Interviewer: The target is transcription elongation factor GreA from Mycoplasmatota.

Target sequence: MEEKNKIYLTQETIKKYEEEKWHLINVERPAVILEIKEARQQGDLSENAEYDAAREKQGQIEDRITELENILSNAISIQESHSDKIGLGSVVRILNQSTGKERTFKIVGSFDTDPTQNKISYESPLAKSIIGFSKGDVVEIDAPDKYTTKILSVNDK

Starting minibinder: RRRRRRRRRIRRLSFEIRSALYKLFMKELDASGDEGNREEAYKEMESIFKEFNELVEKILEKIR

The two are predicted to dock like this:
Amino acid sequence: MEEKNKIYLTQETIKKYEEEKWHLINVERPAVILEIKEARQQGDLSENAEYDAAREKQGQIEDRITELENILSNAISIQESHSDKIGLGSVVRILNQSTGKERTFKIVGSFDTDPTQNKISYESPLAKSIIGFSKGDVVEIDAPDKYTTKILSVNDK
Amino acid sequence: RRRRRRRRRIRRLSFEIRSALYKLFMKELDASGDEGNREEAYKEMESIFKEFNELVEKILEKIR
């Protein structure tokens, strides 16, 4: 139950988001607030355009801060896996027993996914099905078209 | 008009100072190695920057 609201991130990504949030709060937001105040003190048409632009930027900054607060409030750190059991952060090689194809991928949090680098979400049907298993295990993948895989290696072992 | 340029220069300078202080603070926080207190450190930084922003506003008010 509780894990449905959680966002799994590496410690590196958490640190990056914290730094982004506090940069927005301490640097960007104060600057745009001052821009708004300065634009309001003018009454001509060109200053209205600067005011509108500054208000739009303020909205973007506040929206991003809120988004980062939500992400960080629900974040759970993924540790790099060094065990022989599949977990968050594991590099896993599998054999799809239906197709005979091998795949190698890293299990990451939803915000760290990158199909071009073979990083799949912890929440994917494939990842959910294999977490906790080890090299040599044969696991049925709980997906709409169910299939079985054999775990060939975990973290290059 | 000269007043407007001076106020813009002060705003730009204040942004550069905030950016430099933020970077210094981040570097010091990383060097400390105390990952458990990062959120509290960030909140203290926010409080300090709030005071700086109030000072900048006072300077701009005197220039009007």

Designer: All structures and binding effects here are computed predictions, not laboratory measurements.

Interviewer: The first candidate changes the binder's R to Q at position 4 and F to V at position 49. The originals rest against target Q42 and N26, respectively. Does affinity stay intact?

Designer: No, predicted affinity drops sharply. No reliable bound arrangement emerges, so contacts cannot show which substitution is responsible.

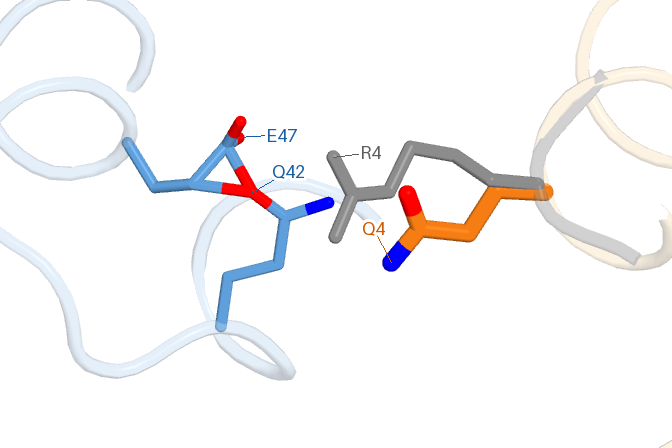
R to Q at position 4, overlaid on the starting pose, with the old side chain gray, the new one orange, and target Q42 and E47 blue. Only one of the repeated predictions is pictured each time, with dashes for its possible hydrogen bonds; the description keeps to bonds found in a majority of the models.

Interviewer: Binder M26 lies against target E19. Should I worry about M to F at position 26?

Designer: Yes, binding is predicted to worsen. The ring reaches target W22 as well as E19, but binder Y22 loses target V27, and binder R18 loses target P30. Perhaps the binder's rings at 22 and 26, a helical turn apart, fit poorly together.

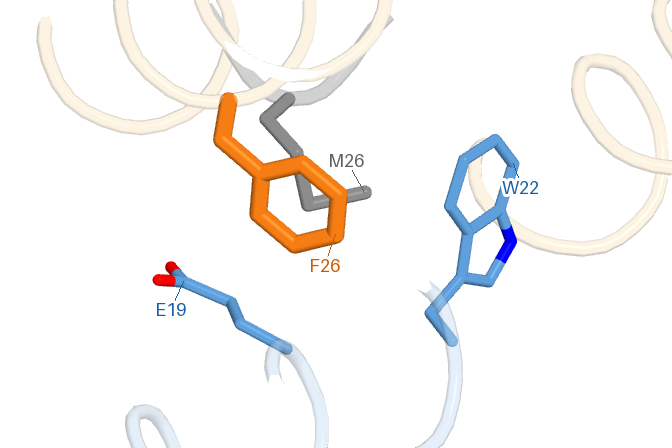
M to F at position 26, beside target E19 and W22.

Interviewer: Now that substitution comes with Y to S at position 22. The tyrosine touches target W22, H23 and V27 and hydrogen-bonds to the E19 backbone. True or false: binding changes very little.

Designer: False; predicted binding improves, and this becomes the baseline. Serine hardly reaches the target, while binder F26 meets target E19 and W22, and binder F49 gains target W22 and V27. Binder R8 also pairs with target E50. Since F26 alone fares worse, shrinking position 22 probably lets the remaining rings settle in.

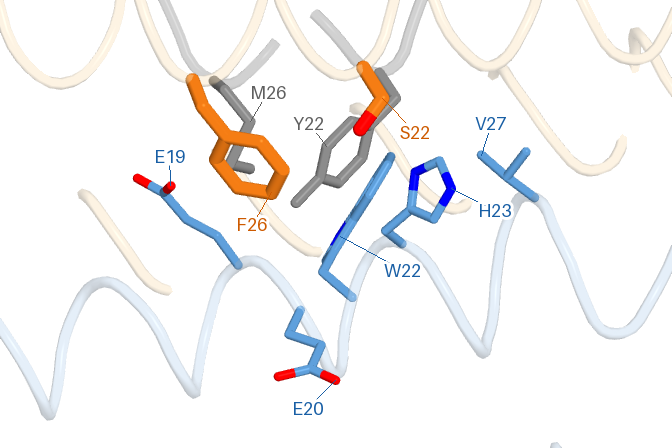
Y to S at position 22 and M to F at position 26, near target E19, W22, H23 and V27.

Interviewer: Take F to R at position 26 with E to D at position 46. Both old residues contact target W22. Does binding rise?

Designer: No, it is predicted to fall. Binder D46 hydrogen-bonds to target W22 and N26, but the arginine keeps only target E19. The new bonds may not repay the lost nonpolar contact with the tryptophan.

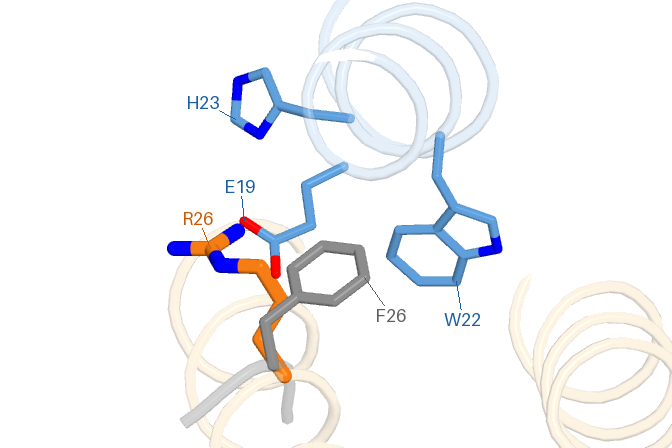
F to R at position 26, with target E19, W22 and H23.

Interviewer: Next come R to Y at positions 7 and 18, R to V at position 11, and F to M at position 49. Binder R7 and R11 form salt bridges with target E38, and the other two touch target V27. Is affinity gained or lost?

Designer: Predicted affinity suffers a large loss, and the binder cannot be placed with confidence. Removing both partners of target E38 is a plausible but unproven cause.

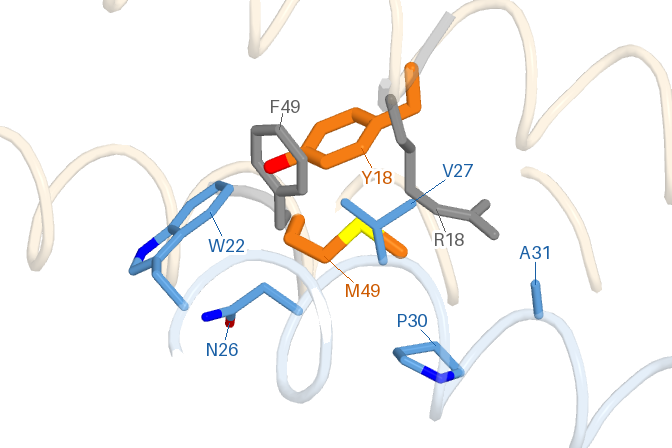
F to M at position 49 and R to Y at position 18, near target W22, N26, V27 and P30.

Interviewer: Binder R4 hydrogen-bonds to target Q42, and binder L60 leans on target L34. What follows from R to N at position 4 plus L to R at position 60?

Designer: Decline, in the prediction. The asparagine only grazes target Q42. The new arginine keeps target L34 and bridges to E38, but binder R7 loses its own bridge there, so one charge pair may simply replace another.

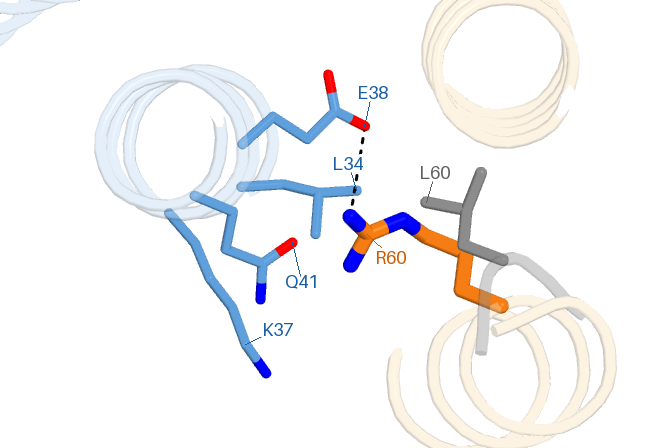
L to R at position 60, among target L34, K37, E38 and Q41.

Interviewer: Binder D30 pairs with target K15 but sits near the like-charged E19. Does D to R at position 30 leave affinity intact?

Designer: Yes, predicted affinity is about the same. Arginine pairs with target E19 instead, apparently an even trade. The baseline keeps its aspartate.

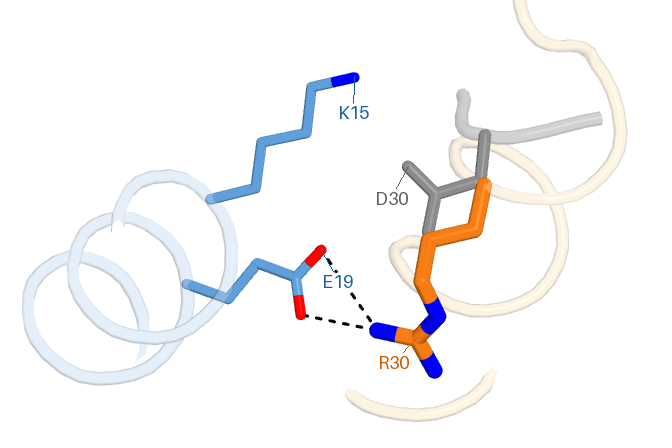
D to R at position 30, with target K15 and E19.

Interviewer: I'm worried that F to M at position 26 with E to G at position 46 might wreck binding, as both originals touch target W22. Should I be?

Designer: No, the pair seems to leave predicted binding alone, and the baseline stands. Methionine holds target E19 and W22, while glycine makes almost no contact. A flexible nonpolar chain can apparently stand in for the ring.

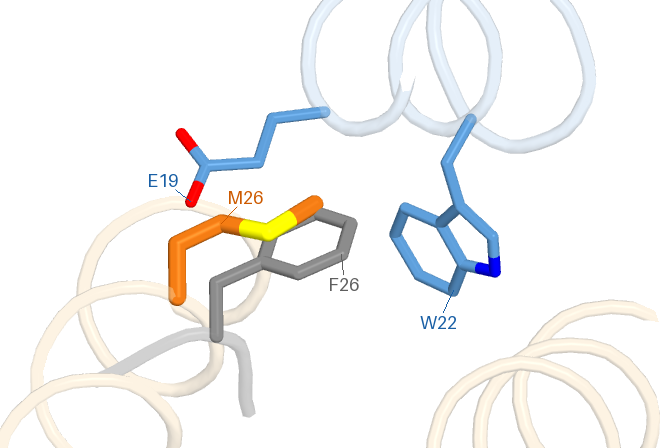
F to M at position 26, beside target E19 and W22.

Interviewer: Binder S19 only brushes target H23 and V27, whereas binder F26 covers target E19 and W22. True or false: S to K at position 19 with F to A at position 26 changes little.

Designer: False; modelled binding deteriorates. Lysine remains peripheral, and alanine has no lasting contact, probably being too short. The links from binder R8 to target E50 and binder F49 to target V27 also disappear.

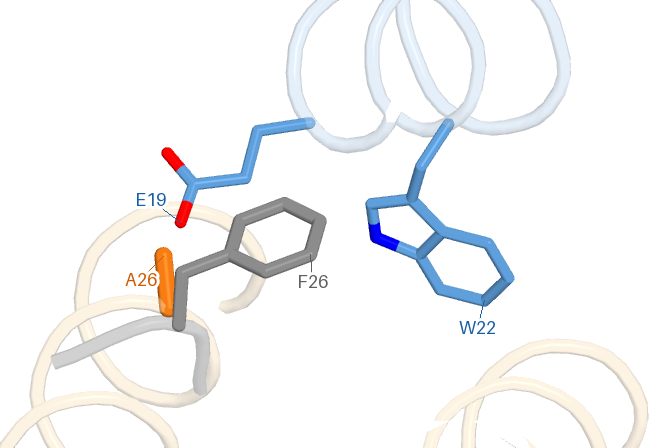
F to A at position 26, with target E19 and W22.

Interviewer: Consider R to Q at position 4, R to S at position 7, S to A at position 19 and F to Y at position 26. The arginines engage target Q42 and E38, and the others sit as just described. Does binding rise?

Designer: No, predicted binding falls steeply. Tyrosine retains target E19 and W22, but glutamine loses the hydrogen bond to Q42, and serine offers E38 a hydrogen bond in place of a salt bridge. Lost positive charge could matter, as could the added hydroxyl on the ring.

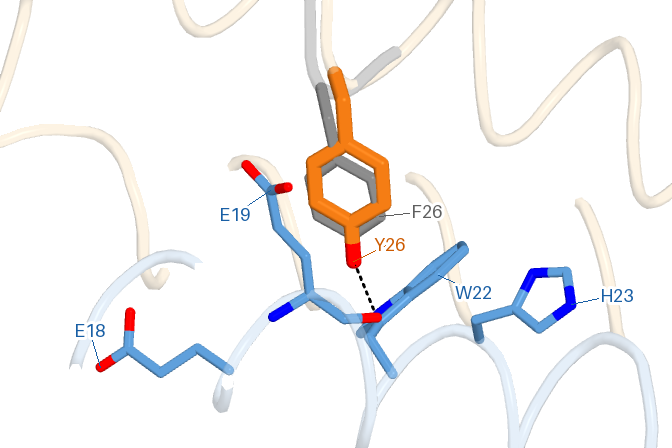
F to Y at position 26, near target E18, E19, W22 and H23.

Interviewer: Binder Y42 rests on target W22. Does Y to M at position 42 gain or lose affinity?

Designer: It gains predicted affinity and is carried forward. Methionine keeps that contact and adds a hydrogen bond to target W22 through its backbone, while binder R38 pairs with target E18. The more flexible side chain may let the helix seat better.

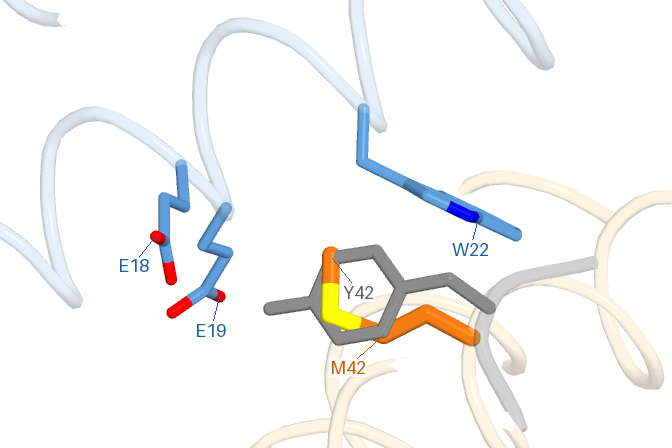
Y to M at position 42, with target E18, E19 and W22.

Interviewer: This candidate has R to Q at position 8, F to N at position 26, M to L at position 45 and E to Y at position 57. The arginine pairs with target E47 and E50, the glutamate with K37, and the other two touch W22. A verdict on the effect?

Designer: Decline, as computed. Those salt bridges vanish and asparagine loses target W22, though leucine keeps it. Polar contacts gained elsewhere apparently fail to compensate.

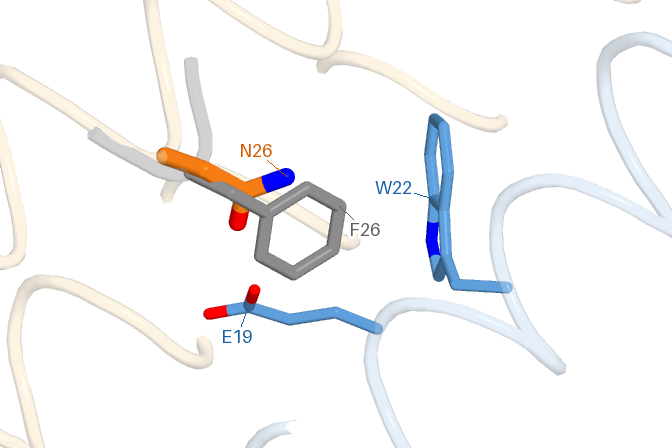
F to N at position 26, beside target E19 and W22.

Interviewer: Does F to K at position 26 alone, replacing the ring against target E19 and W22, leave affinity intact?

Designer: No, predicted affinity drops a long way. Lysine touches target E19 without forming a salt bridge and loses W22, while binder R4 and R18 lose hydrogen bonds. This suggests that nonpolar contact with the tryptophan matters more here than a positive charge near the glutamate.

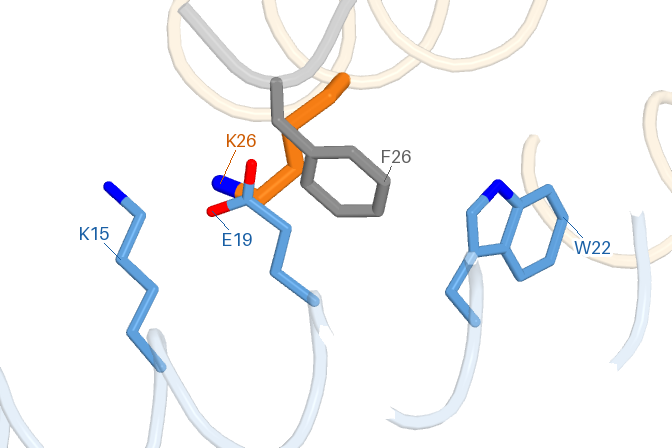
F to K at position 26, with target K15, E19 and W22.

Interviewer: Now take F to H at position 15, F to I at position 26, E to A at position 35 and F to V at position 49. Binder F15 covers target V27, E28 and A31, the other rings touch target W22, and the glutamate pairs with target K15. Should I worry?

Designer: Yes, binding is predicted to worsen greatly. Histidine hydrogen-bonds to target E28, but the K15 bridge goes, and neither isoleucine nor valine reaches W22. Uncovering that tryptophan probably contributes.

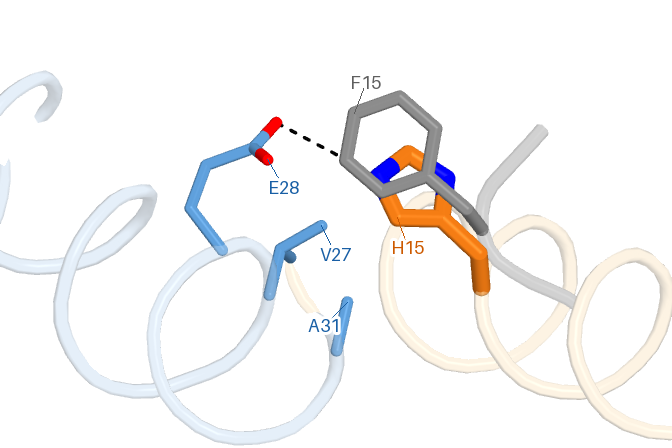
F to H at position 15, near target V27, E28 and A31.

Interviewer: Binder R7 pairs with target E38, and binder R18 touches target V27 and hydrogen-bonds to its backbone. True or false: R to L at position 7 with R to F at position 18 changes binding very little.

Designer: True, by prediction, so the baseline stays. Leucine scarcely reaches target E38, but phenylalanine keeps V27. Binder N53 gains contacts with target N26 and P30, possibly offsetting the losses.

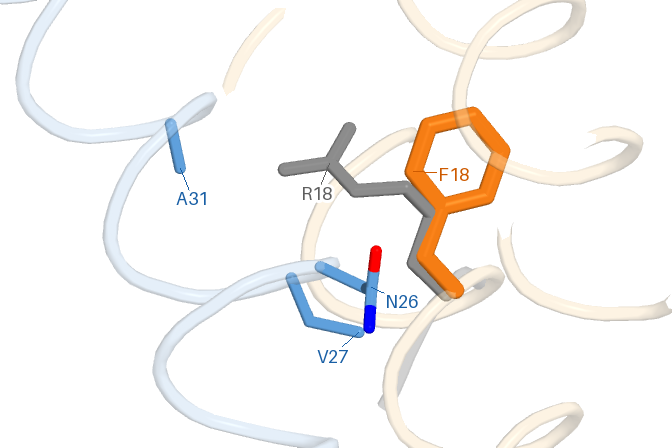
R to F at position 18, with target N26, V27 and A31.

Interviewer: Here we have R to L at position 18, A to K at position 31, E to A at position 39 and E to S at position 46. Binder R18 holds target V27, binder E46 touches target W22 and N26, and the others have no regular partner. Does binding rise?

Designer: Yes, predicted binding rises, and all four enter the baseline. Leucine lies against target V27, a good nonpolar match, and the new serine keeps W22 while hydrogen-bonding to N26. Binder S22 also bonds to target H23. Positions 31 and 39 still make no lasting contact, though their more positive charge may suit this acidic surface. No single substitution can take the credit.

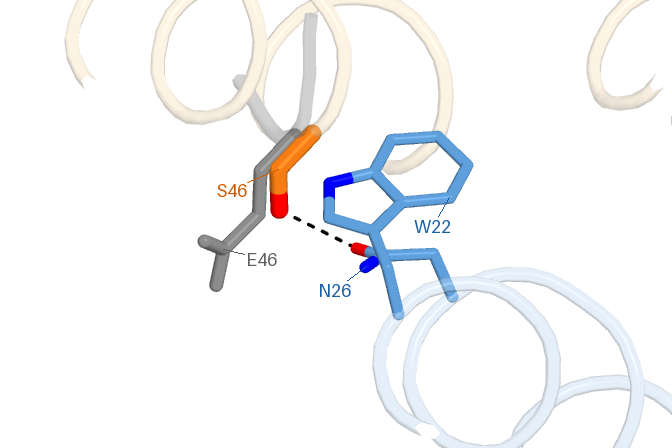
E to S at position 46, beside target W22 and N26.

Interviewer: Binder F26 still meets target E19 and W22. Does F to L at position 26 gain or lose affinity?

Designer: Neither; expected affinity is essentially unchanged, and phenylalanine stays. Leucine reaches both residues, again suggesting that nonpolar reach matters more than aromaticity.

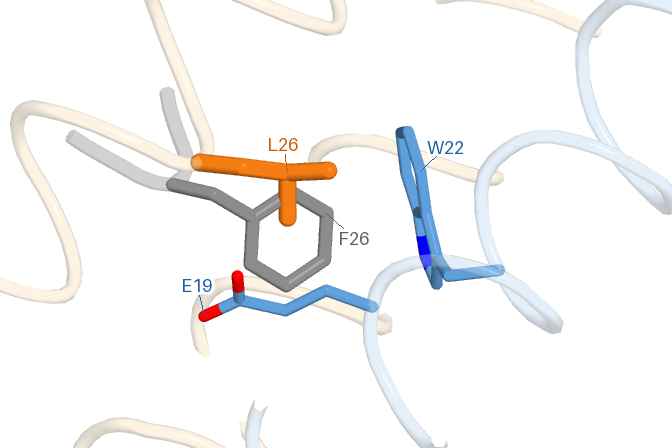
F to L at position 26, with target E19 and W22.

Interviewer: Consider R to M at position 7, R to N at position 38, M to T at position 45 and L to Q at position 60. The arginines pair with target E38 and E18, and the others touch target W22 and L34, respectively. Your verdict?

Designer: Decline is the prediction. Methionine still touches target E38 and threonine W22, but both salt bridges go, and glutamine only skims L34. Losing charge pairing and nonpolar contact together probably explains it.

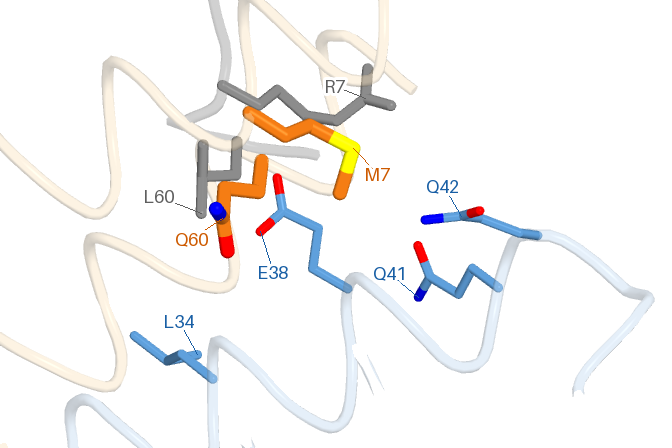
R to M at position 7 and L to Q at position 60, near target L34, E38, Q41 and Q42.

Interviewer: Binder R11 lies along target L34 and pairs with E38, while binder F15 covers target V27, E28 and A31. Do R to I at position 11 and F to L at position 15 leave affinity intact?

Designer: Yes, modelled affinity holds, and the baseline is unchanged. Isoleucine touches target L34 and E38 without the bridge, and leucine keeps only A31. The contacts don't explain why these losses are tolerated.

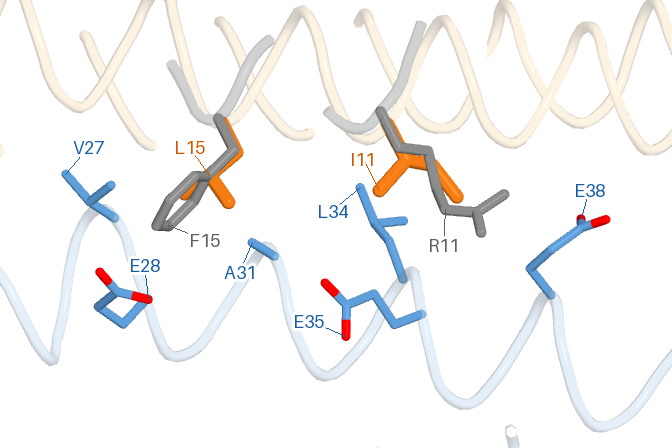
R to I at position 11 and F to L at position 15, near target V27, A31, L34 and E38.

Interviewer: Which design comes out best overall?

Designer: The one carrying L18, S22, F26, K31, A39, M42 and S46. It is predicted to bind far better than the starting design, with a confidently modelled interface.

Its sequence is: RRRRRRRRRIRRLSFEILSALSKLFFKELDKSGDEGNRAEAMKEMSSIFKEFNELVEKILEKIR

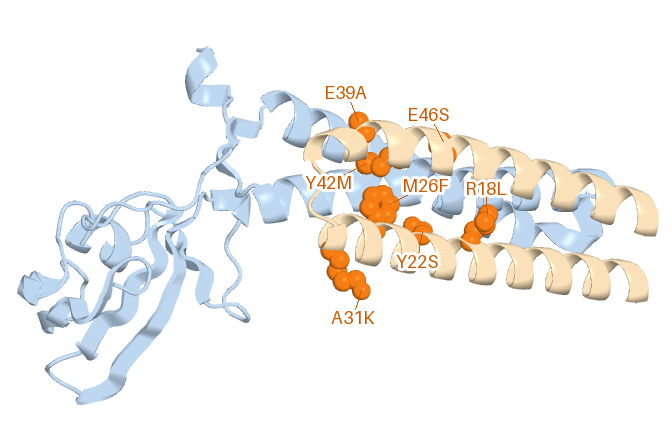
The final complex, with the target pale blue, the binder pale orange, and side chains that differ from the start as orange spheres.

Interviewer: What does this target want from a binder?

Designer: The predictions favor a nonpolar cluster around target W22, supplied by binder F26, M42, M45 and F49. At binder position 26, phenylalanine, leucine and apparently methionine all serve. Lysine does poorly, as does every combination that loses this position's contact with the tryptophan. Bigger is not always better: the binder's position 42 prefers methionine to tyrosine, and with F26 present, position 22 prefers serine to tyrosine.

Nearby, binder S22 and S46 hydrogen-bond to target H23 and N26. Nonpolar side chains at binder positions 15, 18 and 60 cover the stretch formed by target V27, A31 and L34.

Around these contacts, the predictions favor complementary charges. Binder arginines 4, 7, 8, 11 and 38 meet target glutamates, while binder E35 and E57 meet target K15 and K37. Some bridges appear dispensable, but candidates that replace several of those arginines all fare worse, albeit alongside other substitutions. Avoid stripping them together, and avoid either uncovering or crowding target W22.